The target is a bacterial nitroreductase family deazaflavin-dependent oxidoreductase.

Target sequence: MTNTAPAPADSPSAAPAVNSNPFNLRVIEEFRANAGRVGGQFAGVRLLLLTTLGARSGLPRTTPLVHLEDGADRLVVFASNGGSPTAPAWFHNLMAAPEATVEVGAERRSVRARLVDEAEHDALWARQIAADPAFADFRERARRAGRTTPLVALERVAPAPEAGGAV

Starting binder sequence: MKFYYYKNGESREEYIRKAAEDLVELVKDDEEALKFFKKTREALDNPELMSDDKQEFIYNLSYAYGLTEEEVKRMFDIAYEELNQ

Here is the predicted structure of the unmutated complex.
């Protein structure tokens, strides 16, 4: 039985990266090399990689995000962008095309994005702030700027029919 | 990846300078990373130049190092000065 980590493609030509954020690129590299674990300041932090289709570029864009696990089939992410008055790019991408891929640990899963409704919104925030108090400050900054931070549920969907079969 | 983290006894300014050294190391050997860093620093003083990717980068650093947005700006200024030596 083989748990196949993706072998690094030996790519003689470097395809241009759409995302230029060097912090994210470094985190993505470590995440994938270590079955979802990232050290340093992220030790003990629950991270996922969200890959969305760029709404204007049409190219995939992968972003590491802190997440809240909400049952076996639902992950919640916060479109806070640090309390910025504008939403992050991945949020705009998901609103344009809600199907996406998530990597959690060593698993890659297909998800569909759904905005969290008002009934769940505050309870999910309370859970995240209890786990990571920095999120209280992010929420407050956005509120001062007149923005309610959207929360997005990433709900597992059945993968497309498998062409190669899983082992 | 292992970035510098706050130690008891150091001043806030000492910590920000160490975080700036990490930022220099993150970008100095990659021309696209350097370009993105410089554009992000420019956007910190020019909100009309801000983009979602630049804001995300600022947020990543703020969260990872436990810095306020003003401290991230200070971190960028120190790193920029170092990179222009």
């Amino acid at each position: 039985m083989t748990n196949t980590a993706p072998a690094p493609a030996d790519s003689p030509s470097a395809a241009p990266a759409v995302n230029s954020n060097p912090f994210n690129l470094r985190v993505i590299e470590e995440f994938r090399a270590n079955a979802g674990r990232v050290g340093g300041q992220f030790a003990g932090v629950r991270l996922l990689l969200l890959t969305t289709l760029g709404a204007r570029s049409g190219l995939p864009r992968t972003t590491p995000l802190v997440h809240l696990e909400d049952g076996a089939d639902r992950l919640v992410v916060f479109a806070s962008n640090g309390g910025s008055p504008t939403a992050p790019a991945w949020f705009h991408n998901l609103m344009a095309a809600p199907e996406a891929t998530v990597e959690v640990g060593a698993e890659r899963r297909s998800v569909r994005a759904r905005l969290v409704d008002e009934a769940e919104h505050d309870a999910l925030w309370a859970r995240q702030i209890a786990a990571d108090p920095a999120f209280a400050d992010f929420r407050e900054r956005a509120r001062r700027a007149g923005r309610t931070t959207p929360l997005v549920a990433l709900e597992r969907v059945a993968p497309a029919p498998e062409a190669g079969g899983a082992v | 990846m292992k970035f510098y983290y706050y130690k008891n006894g150091e001043s806030r300014e000492e910590y920000i300078r160490k975080a700036a050294e990490d930022l220099v190391e993150l970008v100095k050997d990659d021309e696209e990373a350097l370009k993105f860093f410089k554009k992000t620093r420019e956007a910190l003083d020019n909100p009309e130049l801000m983009s979602d990717d630049k804001q995300e980068f600022i947020y990543n650093l703020s969260y990872a190092y436990g810095l306020t947005e003003e401290e991230v700006k200070r971190m960028f200024d120190i790193a920029y000065e170092e990179l222009n030596q």

All structures and binding effects here are computed, not measured, and may be mistaken.

## Round 1: L26I

Binder L26, in helix 1, rests against target P22, F23 and R26. With isoleucine there, predicted affinity increases, and this design becomes the reference. I26 touches the same residues. Elsewhere, binder Y5 reaches target G40 and binder E56 forms a salt bridge with target R61, so the gain may come from small adjustments across the interface.

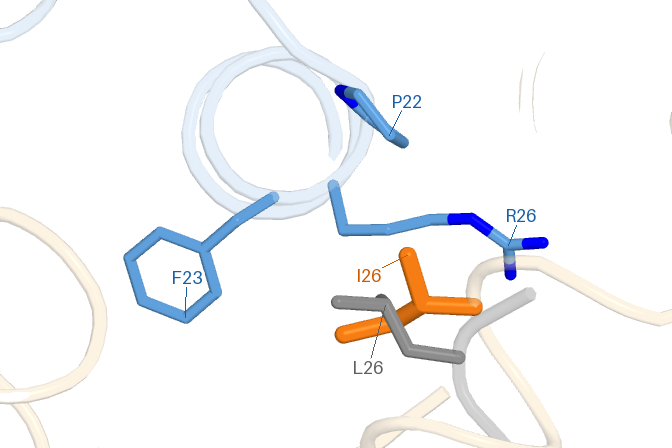
L26I beside target P22, F23 and R26, with the old side chain gray, the new one orange and target residues blue. Throughout, dashed lines are the polar contacts of just the one model drawn; only those that persist from model to model count as bonds in the text.

## Round 2: Y5V, V27F, Y63R

Binder Y5 touches target G40, and V27 touches target P22. Binder Y63 sits among target F42, V66, F135 and F138 and hydrogen-bonds to D132. Computed binding goes down sharply, and the reference stays. The variant cannot be placed reliably. Arginine probably suits the largely hydrophobic pocket poorly, though the other substitutions may contribute.

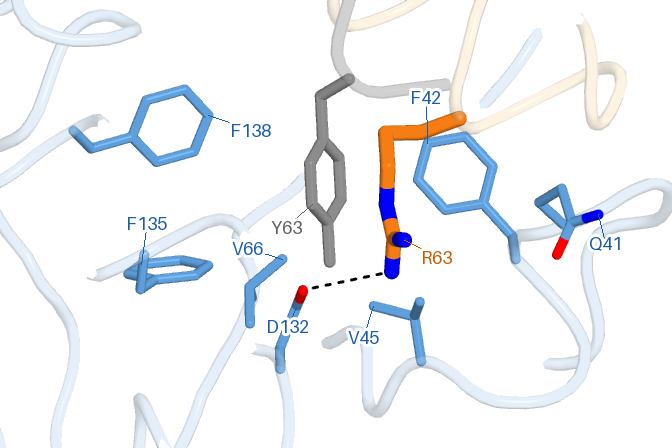
Y63R with target F42, V66, D132, F135 and F138.

## Round 3: Y6S, E56S, Y59I

Binder Y6 grazes target Q41, E56 bonds to target N24 and R61, and Y59 lies against target N81, G82 and F138. Predicted binding is reduced, so the substitutions are dropped. The binder shifts: S6 has no stable contact, S56 hydrogen-bonds to target N21 instead, and I59 misses F138. Binder F3 and Y5 also lose contacts, leaving no single clear cause.

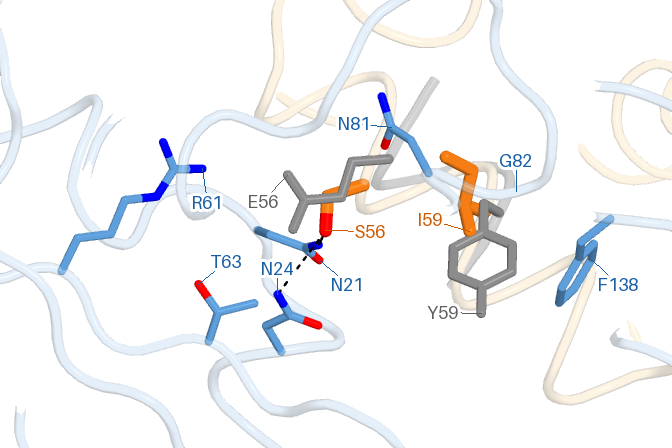
E56S and Y59I near target N21, N24, R61, N81 and F138.

## Round 4: Y15F, A33G, Y63M

Binder Y15 hydrogen-bonds to target Q41, A33 meets target P22, and Y63 fills the pocket by target D132. Predicted affinity falls steeply, and the reference holds. In a shifted pose, F15 loses Q41, G33 only skims target P22 and F23, and M63 touches target F78 and F138. Losing both tyrosine hydroxyls and the pocket's ring plausibly loosens the fit.

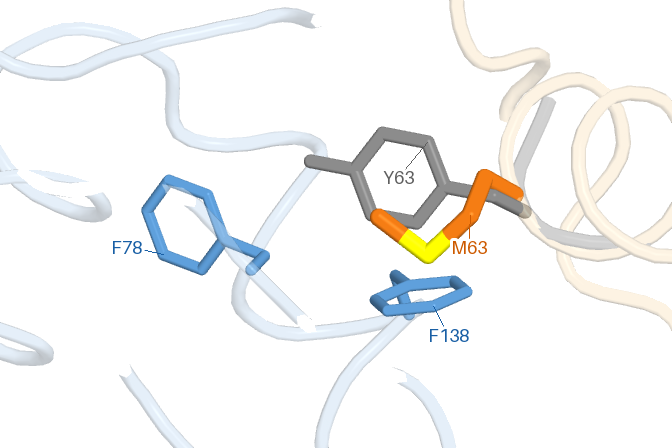
Y63M by target F78 and F138, with the old binder laid onto the new pose.

## Round 5: F3M, E56D, Y59E, Y65L

Binder F3 contacts target F23, R26 and V27, while Y65 brushes target F23 and Q41. Binder E56 bonds to target N24 and R61, and Y59 covers target N81, G82 and F138. The variant is predicted to bind far more weakly and is discarded. No dependable pose emerges. Removing three aromatic rings and shortening the acid at 56 could each cost contact.

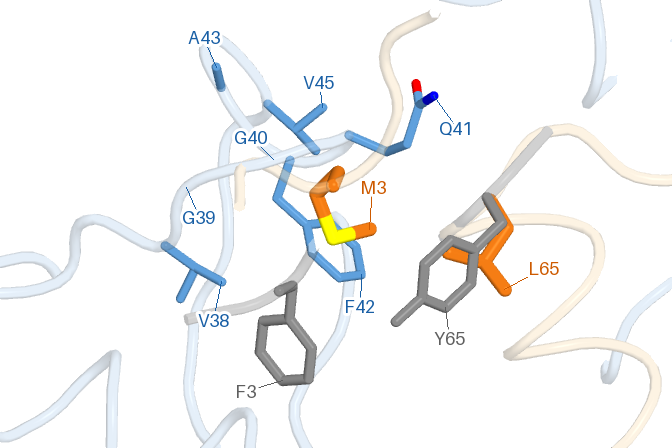
F3M and Y65L near target V38, G40, Q41 and F42, with the variant laid onto the earlier pose.

## Round 6: K2R, A33V, D52E, E56Q

Binder K2 has no stable partner, A33 touches target P22, D52 hydrogen-bonds to target T86, and E56 pairs with target N24 and R61. Predicted affinity decreases greatly, leaving the reference in place. The pose is uncertain. Valine may crowd P22 and neutral glutamine cannot form the salt bridge, but neither effect is isolated.

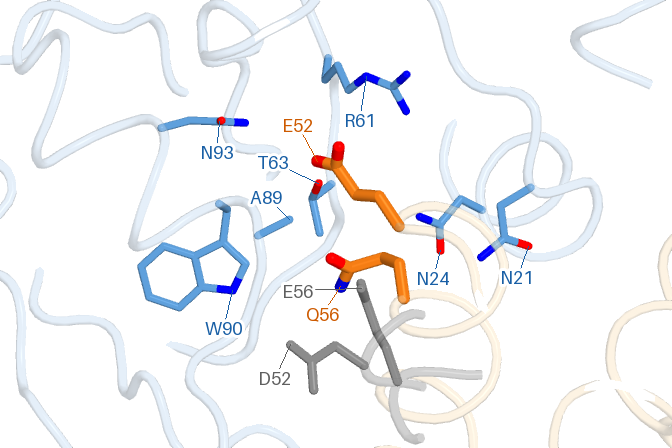
E56Q and D52E near target N21, N24, R61 and A89.

## Round 7: F57H

Binder F57, in helix 3, lies against target N21, P22 and F23. Computed binding goes far down, and phenylalanine stays. This substitution alone leaves the binder without a reliable placement. The proline and phenylalanine of this target patch likely need a nonpolar partner, which the smaller, more polar histidine cannot provide.

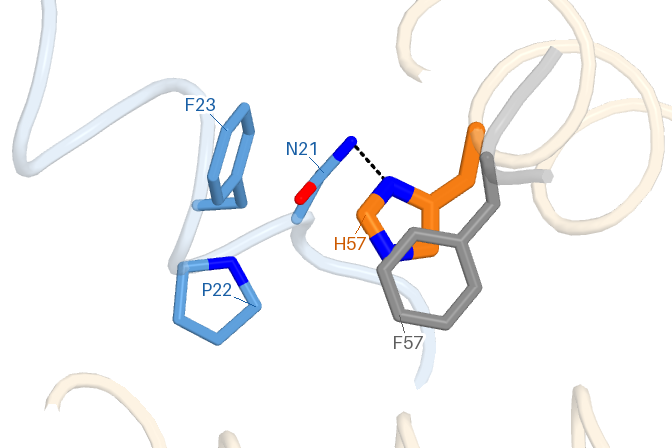
F57H against target N21, P22 and F23.

## Round 8: Y5P

Binder Y5, in the N-terminal loop, leans on target G40. With proline, predicted affinity falls, and the reference is kept. P5 only grazes target Q41, and binder F3 loses target V27. The likely cost is leaving the target's glycine-rich loop less well covered.

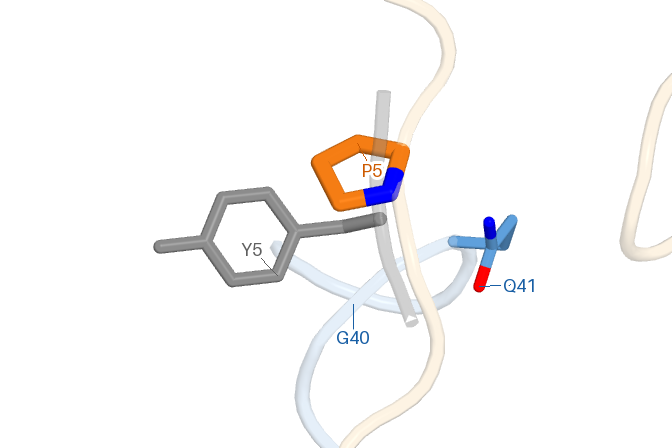
Y5P beside target G40 and Q41.

## Round 9: F3W, Y5P, Y59N

Binder F3 touches target F23, R26 and V27, Y5 touches target G40, and Y59 touches target N81, G82 and F138. Predicted binding is improved, and all three substitutions enter the reference. W3 spans target F23, V38, G39 and G40 and hydrogen-bonds to E30. P5 makes no lasting contact, and N59 hydrogen-bonds to the backbone of target N81. Tryptophan's larger ring may take over the cover that Y5 provided, making proline tolerable, though its share cannot be separated from that of N59.

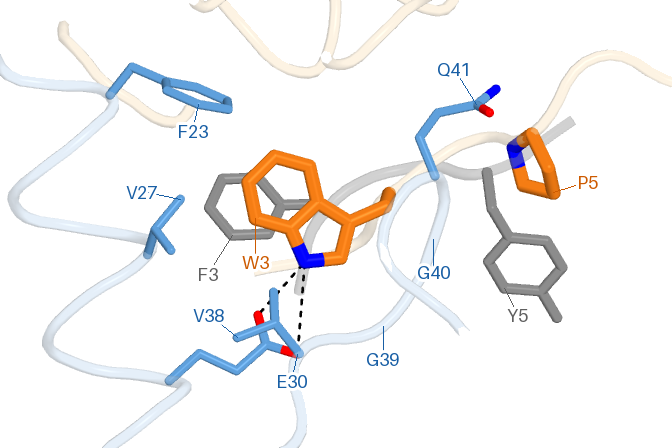
F3W and Y5P near target F23, E30, V38, G39 and G40.

## Round 10: D52Q

Binder D52, in helix 3, has no persistent target contact in this reference. The glutamine variant is predicted to bind more weakly and is set aside. Q52 lightly brushes target A87, P88 and A89, which does not explain the decline.

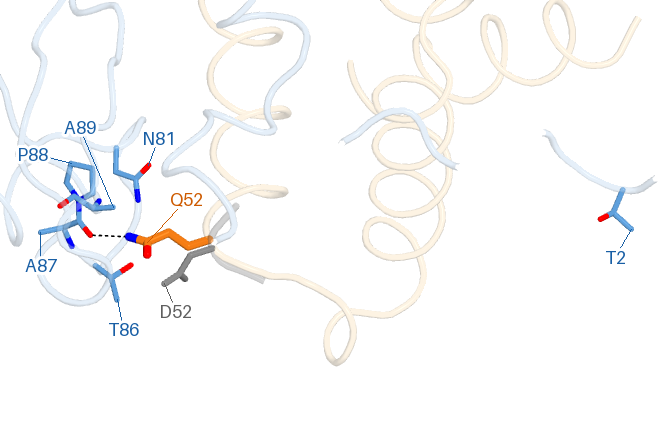
D52Q near target A87, P88 and A89.

## Round 11: W3F, E56S, N60E, L67F

Binder W3 spans target F23 and V38 to G40 and bonds to E30. Binder E56 and N60 hydrogen-bond to target N24, N60 also touches target F23, and L67 has no stable partner. Predicted affinity falls a long way, so the reference stands. F3 loses target E30, G39 and G40, S56 only skims target N21 and N81, and E60 keeps N24 but loses F23. F67 gains nothing. Several losses probably add up.

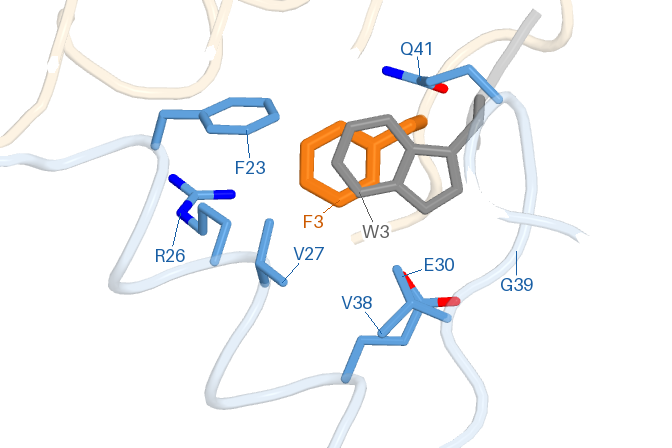
W3F among target F23, V27, E30, V38 and Q41.

## Round 12: Y6F, Y15F, Y63Q

Binder Y6 and Y15 have no regular contacts here, while Y63 occupies the pocket of target F42, V66, F135 and F138 and bonds to D132. Predicted binding is greatly reduced, and nothing is carried forward. The binder shifts, with F6 grazing target Q41, F15 resting on it, and Q63 keeping only F138. As with arginine and methionine, the missing tyrosine ring is a likely cause.

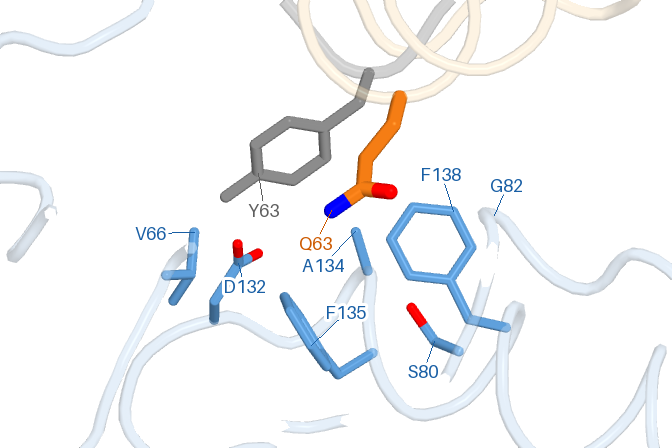
Y63Q near target V66, D132, F135 and F138.

## Round 13: I26L, D52Q, Q55R, L61F

Binder I26 touches target P22, F23 and R26, and L61 touches target F23. Binder D52 and Q55 lack stable partners. Predicted affinity rises, making this the new reference. L26 and F61 keep the same partners, and R55 finds none. Q52 now hydrogen-bonds to the backbone of target A87 and touches A89, while binder W3 and Y4 gain hydrogen bonds to target Q41.

A larger ring at 61 may fit F23 better, but no substitution can take the credit alone. Since D52Q by itself reduced predicted binding and L26I earlier improved it, context appears to matter.

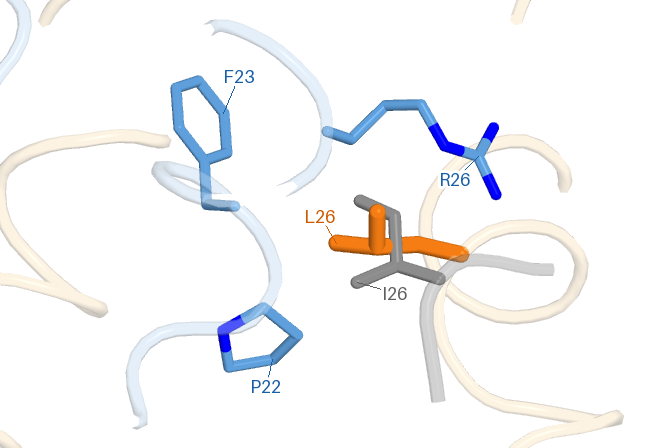
I26L against target P22, F23 and R26.

## Round 14: E32D

Binder E32, in helix 2, makes no lasting target contact. Predicted binding is essentially unchanged, and the reference remains. D32 also stays clear of the target, which probably explains the tolerance, although binder W3 loses some contacts.

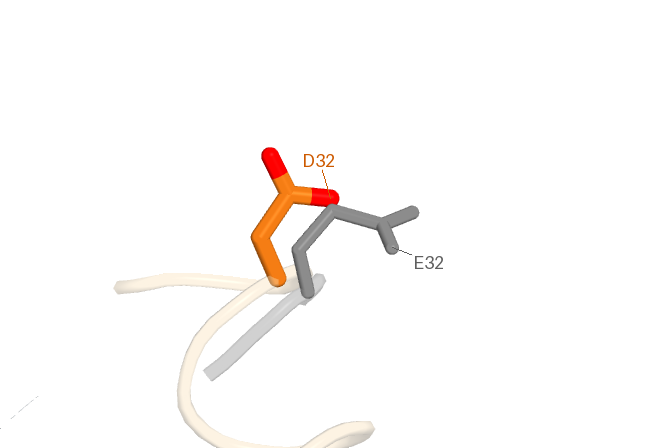
E32D, with no target residue close enough to draw.

## Round 15: S62M

Binder S62 sits in helix 3 without a stable target partner. Computed binding stays about level, so serine is retained. M62 finds no partner either, suggesting that extra bulk here adds little.

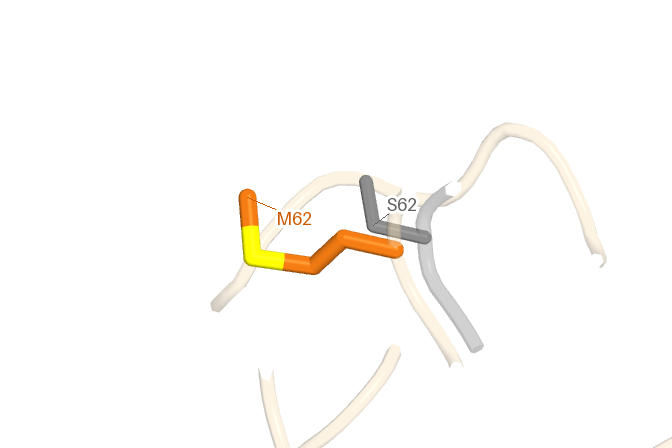
S62M, with no target residue near enough to show.

## Round 16: Y4S, D22E, S62M

The backbone of binder Y4 hydrogen-bonds to target Q41, while D22 and S62 have no regular contacts. Predicted affinity hardly moves, and the reference is kept. S4 loses the bond, E22 grazes Q41, and M62 grazes target G82 and R141. Binder W3 loses target F23 and R26, perhaps offset by binder E56 regaining its salt bridge with target R61.

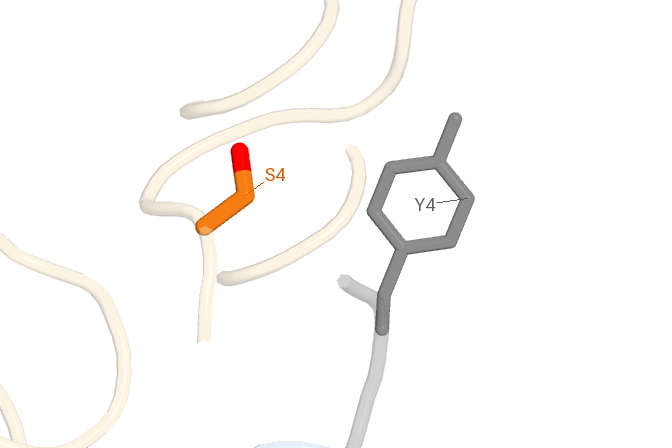
Y4S, with the old binder laid onto the new pose and no target residue in drawing range.

## Round 17: D30S, S62M, E82I

Binder D30 (in a loop), S62 and E82 (in helix 4) all lack steady partners. The variant is predicted to bind about as tightly and is not adopted. Of the three, only M62 reaches the target, brushing R141, so these positions likely matter little to the interface.

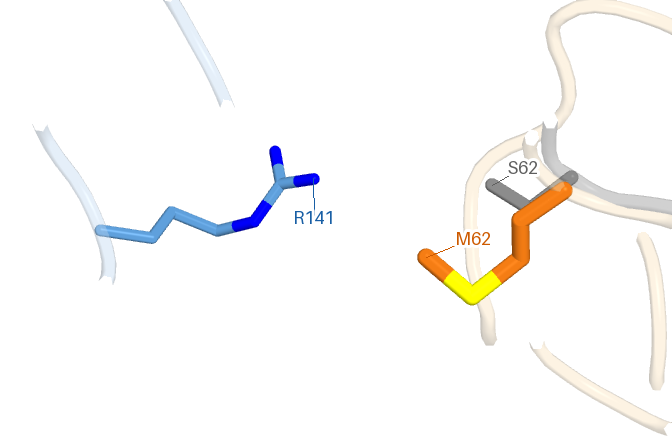
S62M near target R141.

## Round 18: S51Y

Binder S51, just before helix 3, has no lasting target contact. Predicted binding is about the same, and the reference stays. Y51 finds no stable partner. Binder W3 loses target E30, V38 and G39, perhaps balanced by binder F36 reaching target S20 and binder E56 reaching target N21.

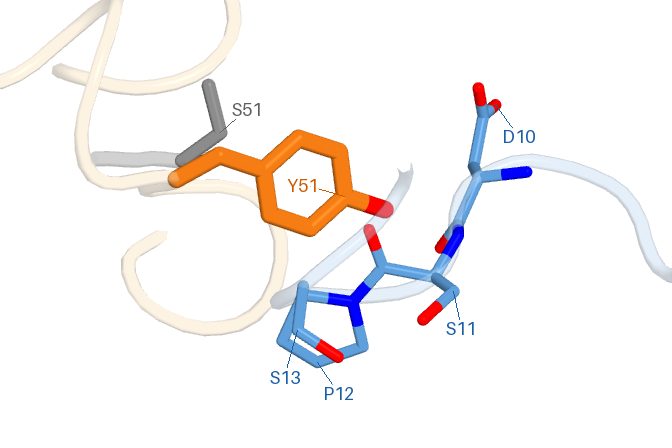
S51Y near target D10, S11, P12 and S13.

## What the predictions favor

The best design comes from round 13 and is predicted to bind far more tightly than the start, in a confidently modelled pose. It carries F3W, Y5P, D52Q, Q55R, Y59N and L61F.

Final binder sequence: MKWYPYKNGESREEYIRKAAEDLVELVKDDEEALKFFKKTREALDNPELMSQDKREFINNFSYAYGLTEEEVKRMFDIAYEELNQ

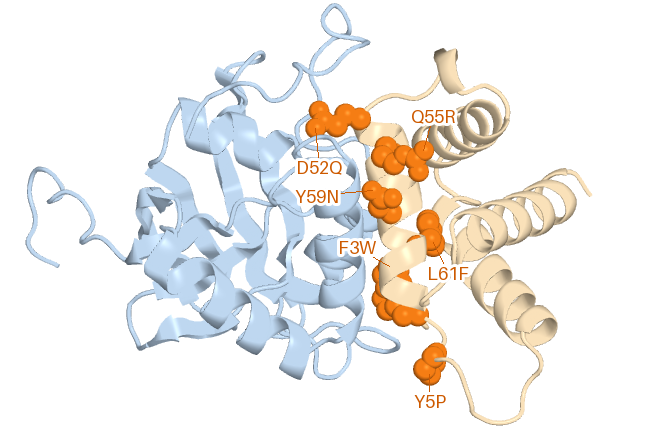
The final complex, with the target pale blue, the binder pale orange and side chains that differ from the start as orange spheres.

The predictions favor a nonpolar surface around target P22 and F23: phenylalanine at binder 57, leucine or isoleucine at 26, leucine or phenylalanine at 61, and alanine at 33 and 64. They also favor tyrosine at binder 63, whose ring meets target V66, F135 and F138 while its hydroxyl can bond to D132. Tryptophan at binder 3 suits the stretch from target F23 to G40 and adds a hydrogen bond to E30.

Polar binder side chains complete the modelled interface: D53 pairs with target R61, E56 with N24, N60 with N21, and Q52 and N59 with the backbones of A87 and N81.

The predictions argue against histidine at binder 57, and against Y5P or D52Q alone. Every variant replacing binder Y63 or E56 also has lower predicted affinity, though always alongside other substitutions. The substitutions tried at peripheral binder positions such as 32, 51 and 62 offer no predicted gain.